The target is a MarR family transcriptional regulator from Paenibacillaceae.

Target sequence: METKEIVFRQLTAVIASAHQLHYEMLKDVPLDDLTPLQYEIMEFLWVKQPQTLSQISECKGISMPNTSREIKRLSELGFCQKLEDREDRRKQHIHLTELGEKRMSAVFDHMREHFYRRIRGIPEDKLGEVSAAMALLESTILRV

Starting binder sequence: SDLNEALKEFLRFQIERVEEGDELAFGAYSFVRALLEFFGDELDDEVKRLLREFMRKVREARQ

A model of the two together, with the target as the first chain:
């Protein structure tokens, strides 16, 4: 098997493992008044904003009626807002408000605490090796 | 080890969480959709079936 195919398979497997880790870090985080569906939408916006309703619906597997309803509820809570696209006034782009950004930052802080507990038993030299590997990935196959 | 085996393990875990009603497991939907769309023809038939099953269950729950 060629090295490029090995690396691609490894990357794919790592991404799958990262999704499982993300689930484990999140499952015990207090979401307060956010439903899991609402959290999913806010997380998507936090990473990928701005987005249209159609983009949210397709990417997250949420029906258009449910997407529209949850965006309205999140806007009423003050977490997101709609802005018109300057180049296509018929399209509205959705993004987080400052309050929505702070809410997601708080969730991220809890997830970071879980991550710290997970790595607590790893020797410092091994963490250094992980850091170097991350830097290599970022400078090569993950460069944007 | 092999990508197909890693994905089977991952997908079985995710599907079990979805069947238990754990909506936090739905977060993998975008990754699963991308795998099937861009990579599906190169994956084992069982992996493709599990990808489609996960997507179906998430979409049904989010109707």

All structures and binding effects here, however plausible, are computed rather than measured.

## Mutant 1: F31Q

The binder's F31, in helix 2, rests against target residues T12, I15, A16 and H19. Changing it to glutamine is predicted to diminish binding sharply, and the mutant cannot be placed reliably on the target. A polar amide is probably a poor substitute for a ring covering this largely nonpolar patch. The starting design remains the template, the best design so far.

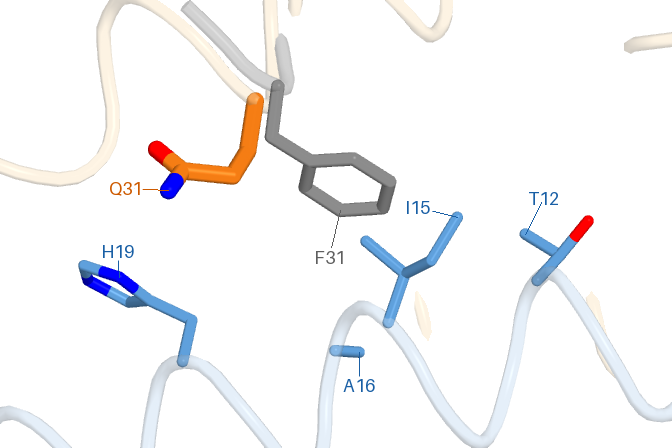
F31Q, with the old side chain in gray, the new one in orange and target residues T12, I15, A16 and H19 in blue. In every panel, a dashed line is a polar contact in that particular model; some don't hold up in repeat predictions, and the text doesn't count them.

## Mutant 2: R33Q

R33, also in binder helix 2, only grazes the target's E58 and C59. With glutamine here, predicted affinity is about the same. Q33 finds no lasting contact, and the binder's G27 loses its backbone hydrogen bond to target E40. The arginine seems to contribute little, but the template keeps it.

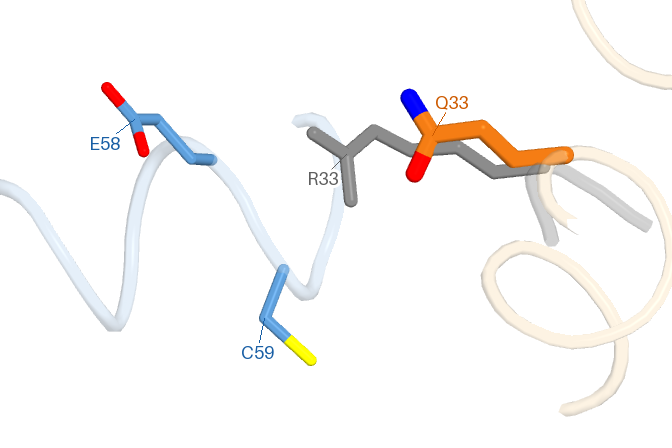
R33Q beside target residues E58 and C59.

## Mutant 3: F26G

This change removes a helix 2 ring that only brushes the target's E40. The predicted effect is strongly positive, and F26G enters the template.

G26 still has little contact with E40, but the interface shifts elsewhere. Binder F10 now touches target Q20, binder Q14 hydrogen bonds to that same glutamine, and binder R59 meets target G61. Meanwhile, binder A25 leaves target Y23, and the hydrogen bond from binder G27 to target E40 disappears. The bulky ring may have kept the binder from settling into a better position.

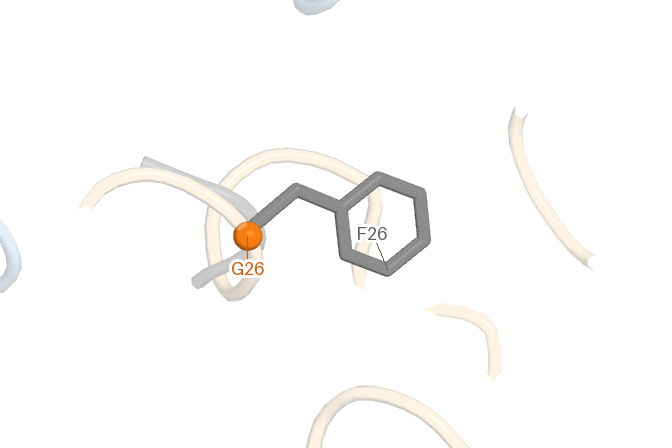
F26G, with no target residue close enough to be drawn.

## Mutant 4: D22Y

The binder's loop residue D22 lies against target Y23, hydrogen bonds to it and forms a salt bridge with target K27. Predicted affinity is far lower with tyrosine, and no dependable binding arrangement emerges. A large, neutral ring cannot supply the salt bridge and may not fit the space, so D22 stays.

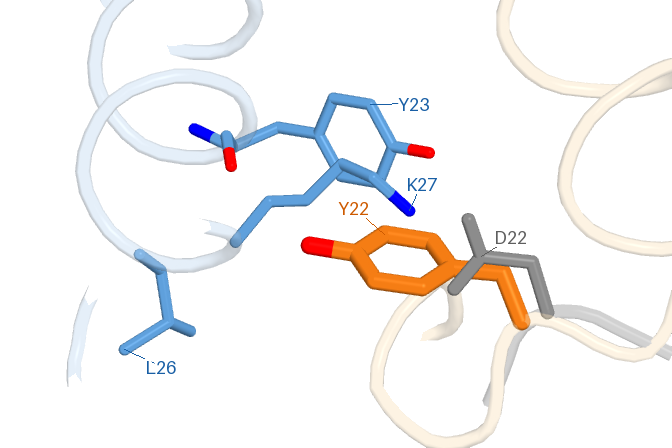
D22Y laid onto the template's pose, with target residues Y23, L26 and K27.

## Mutant 5: R59N

In binder helix 3, R59 leans on G61 in a target loop. Swapping in asparagine is predicted to diminish binding, and the change is dropped. N59 hardly reaches G61, although binder R33 gains contact with target E58. Asparagine is probably too short to cover this part of the loop.

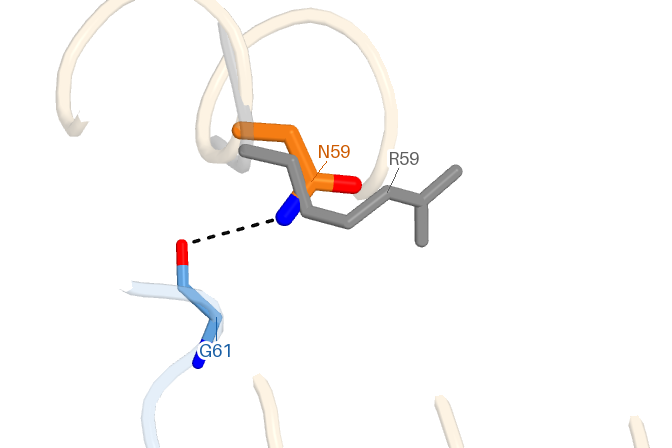
R59N next to target residue G61.

## Mutant 6: Y29W

Y29, in binder helix 2, lies across the target's C59, K60 and G61. Enlarging it to tryptophan has a strongly negative predicted effect.

W29 keeps touching K60 and G61 and adds a hydrogen bond to the backbone of target E58. However, binder R62 loses its salt bridge with target E40, and binder F10 and L35 part from target Q20 and T12, respectively. The larger ring likely nudges the binder out of place. The template keeps Y29.

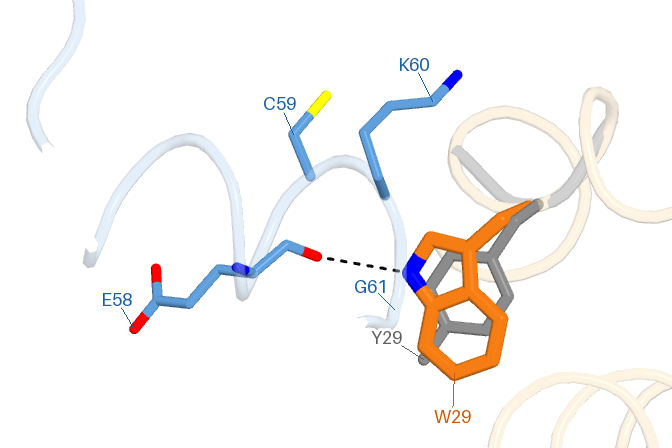
Y29W with target residues E58, C59, K60 and G61.

## Mutant 7: E42M

The binder's E42, in helix 2, sits near another negative charge, the target's E5. Methionine here is predicted to boost binding, and it joins the template. M42 settles against target F8. Relief of charge repulsion and the new hydrophobic contact may both help, though this mutant cannot separate them.

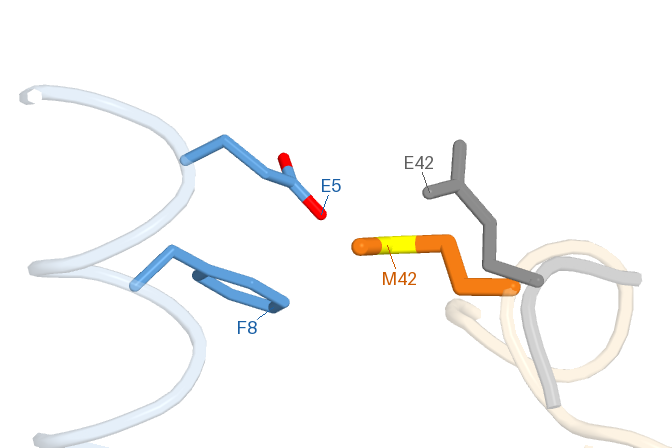
E42M with target residues E5 and F8.

## Mutant 8: F10Y

This change adds a hydroxyl to F10, a binder helix 1 residue that contacts the target's A16, H19 and Q20. Predicted affinity is much lower, so F10 stays.

Y10 only skims those residues. Binder Q14 also loses its hydrogen bond to target Q20, while binder L3 and A28 pull away from target A13 and H19, respectively. The site seems too snug for a hydroxyl, which is also costly to bury without a partner.

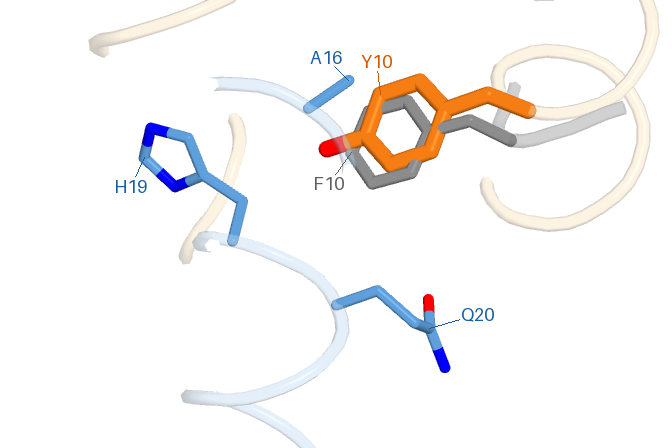
F10Y with target residues A16, H19 and Q20.

## Mutant 9: D2K

Near the binder's N-terminus, D2 makes glancing contact with target R9. Reversing its charge with lysine has a negative predicted effect, and the template is unchanged. K2 has no consistent partner on the target. Even a loosely placed aspartate may attract R9, whereas lysine would repel it.

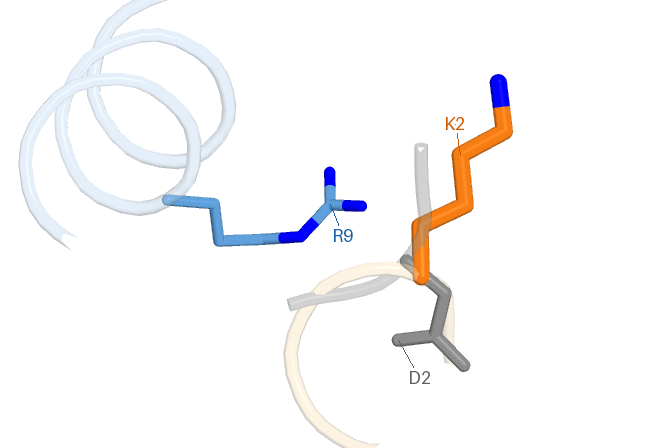
D2K near target residue R9.

## Mutant 10: L7S

L7, in binder helix 1, lightly touches the target's A16. Serine in its place is predicted to diminish binding greatly and is not kept. S7 grazes target T12, while binder L3 loses contact with T12 and binder F31 with target A16. The leucine may matter mainly as a brace for neighboring interface residues.

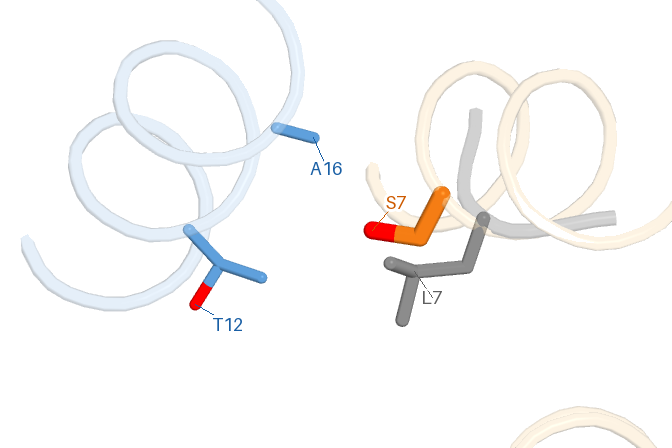
L7S with target residues T12 and A16.

## Mutant 11: L24W

The binder's loop residue L24 nestles among target Y23, L26, K27 and P36. With tryptophan, predicted affinity is far lower.

W24 gives up K27 and reaches target L31 and Y39. Binder L7 gains contact with target T12, and binder S30 hydrogen bonds to target K60. But binder F13 loses target Y23, and binder L3 loses target T12 and A13. Accommodating the ring probably displaces helix 1, and the template retains L24.

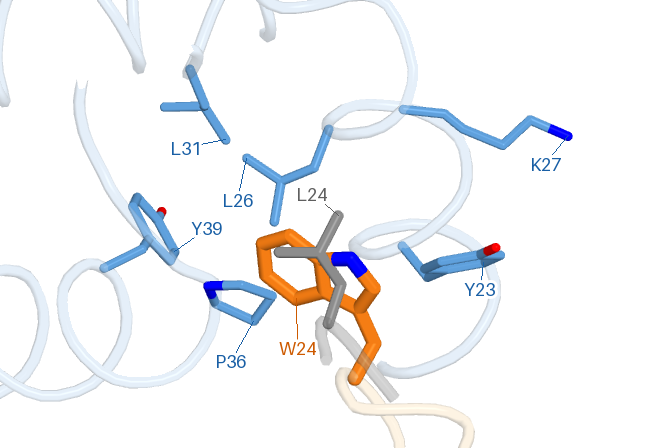
L24W among target residues Y23, L26, K27, L31, P36 and Y39.

## Mutant 12: L3S

At the start of binder helix 1, L3 contacts the target's R9, T12 and A13. Changing it to serine is predicted to boost binding substantially, making this the new template.

S3 keeps only R9, while binder N4 also meets R9 and binder R33 meets target E58. These contacts do not readily explain so large a gain. Serine often stabilizes the start of a helix, and its small size may let this end sit more comfortably.

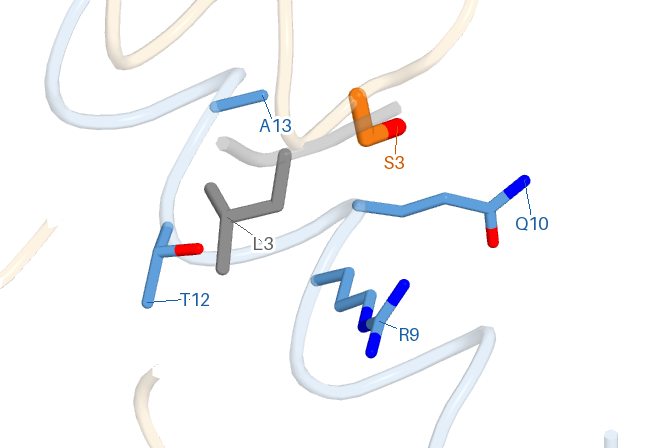
L3S with target residues R9, Q10, T12 and A13.

## Mutant 13: R33Q

In the current template, the binder's R33 rests on target E58. Changing it to glutamine again leaves predicted affinity essentially unchanged. Q33 hydrogen bonds to the backbone of E58, perhaps an even trade for the arginine's contact. The template stays as it is.

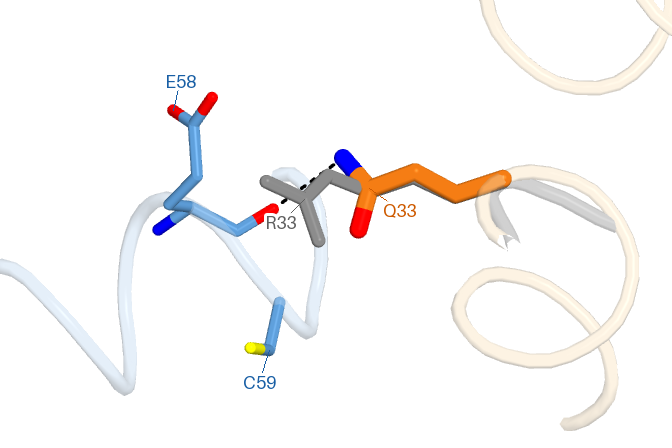
R33Q with target residues E58 and C59.

## Mutant 14: D22E

This change keeps the charge of binder D22, the partner of target Y23 and K27, but lengthens it by one carbon. The predicted effect is strongly negative.

E22 still hydrogen bonds to Y23, but loses the close fit against it and the K27 salt bridge. Binder F10, F13 and L24 also lose target Q20, Y23 and K27, respectively. Aspartate's exact reach appears to matter, and it stays in the template.

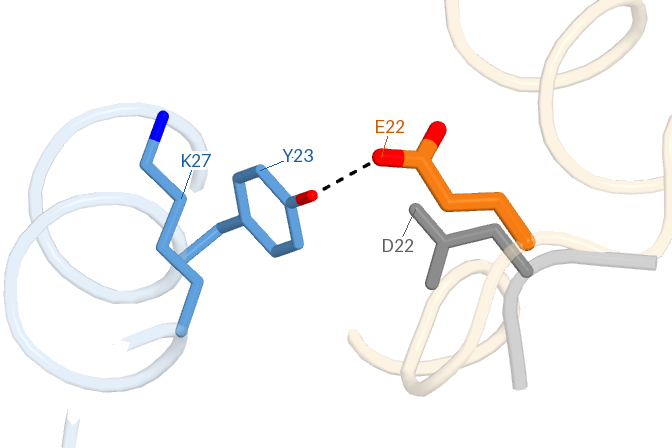
D22E with target residues Y23 and K27.

## Mutant 15: R59Y

Here tyrosine replaces the binder's R59, which lies against target G61. The predicted effect is roughly neutral, and the change is not adopted.

Y59 also covers G61. Binder R62 fits more closely against target E40, but loses its contact with G61 and a backbone hydrogen bond to target S63. Together with R59N, this suggests that size matters more than charge at position 59.

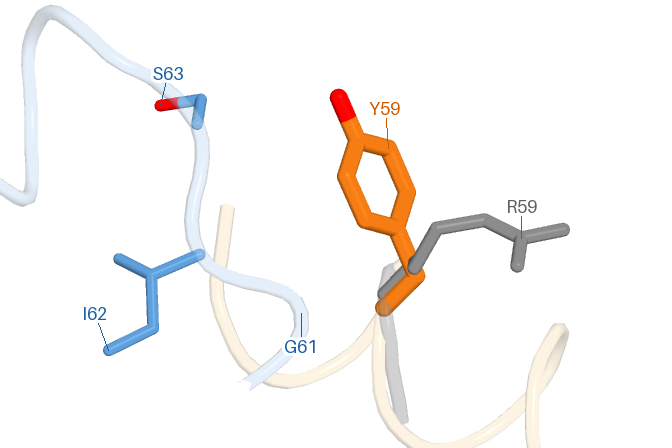
R59Y with target residues G61, I62 and S63.

## Mutant 16: F31K

The binder's F31 now contacts target I15, A16 and H19. Lysine here is predicted to diminish binding severely, so F31 remains.

K31 holds on to H19 alone. Binder A6 gains target A13, but binder N4 and R17 lose target R9 and Y23, and binder S30 loses its hydrogen bond to the backbone of target C59. As with glutamine, a polar end group probably suits this patch poorly.

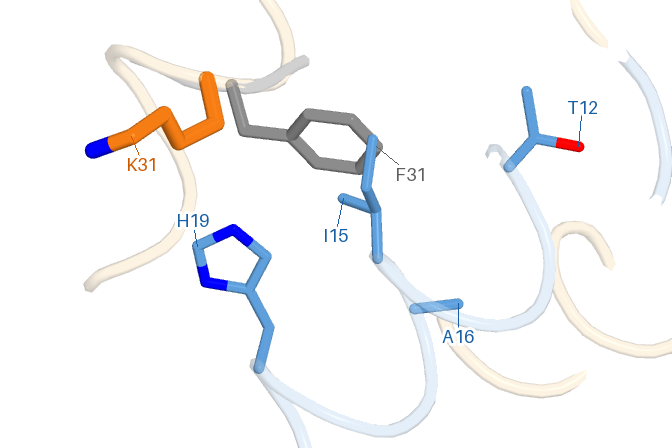
F31K with target residues T12, I15, A16 and H19.

## What the target wants

The best design carries L3S/F26G/E42M. Its predicted affinity is far higher than the starting binder's, and its interface is modelled with confidence.

Final binder sequence: SDSNEALKEFLRFQIERVEEGDELAGGAYSFVRALLEFFGDMLDDEVKRLLREFMRKVREARQ

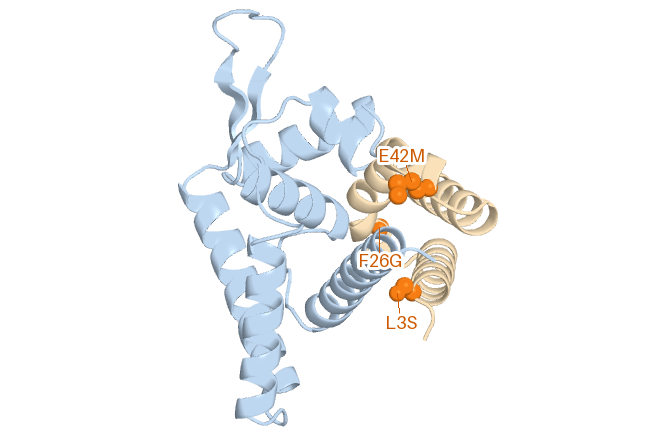
The final complex, with the target in pale blue, the binder in pale orange and the side chains changed by L3S/F26G/E42M as orange spheres.

The predictions favor phenylalanines at binder positions 10 and 31, against the target helix around A16 and H19. They also favor a short acid at 22 for target Y23 and K27, leucine at 24 beside it, and tyrosine at 29 over target C59 to G61. Binder R62 engages target E40 and the loop around G61, though it was never changed.

Around this core, the predictions favor small residues at binder positions 3 and 26, a hydrophobic methionine at 42 near target F8, a supporting leucine at 7 and a large side chain at 59. Position 33 accepts arginine or glutamine.

They disfavor polar groups at positions 10 and 31, extra bulk at 22, 24 and 29, and like charges facing the target's E5 or R9.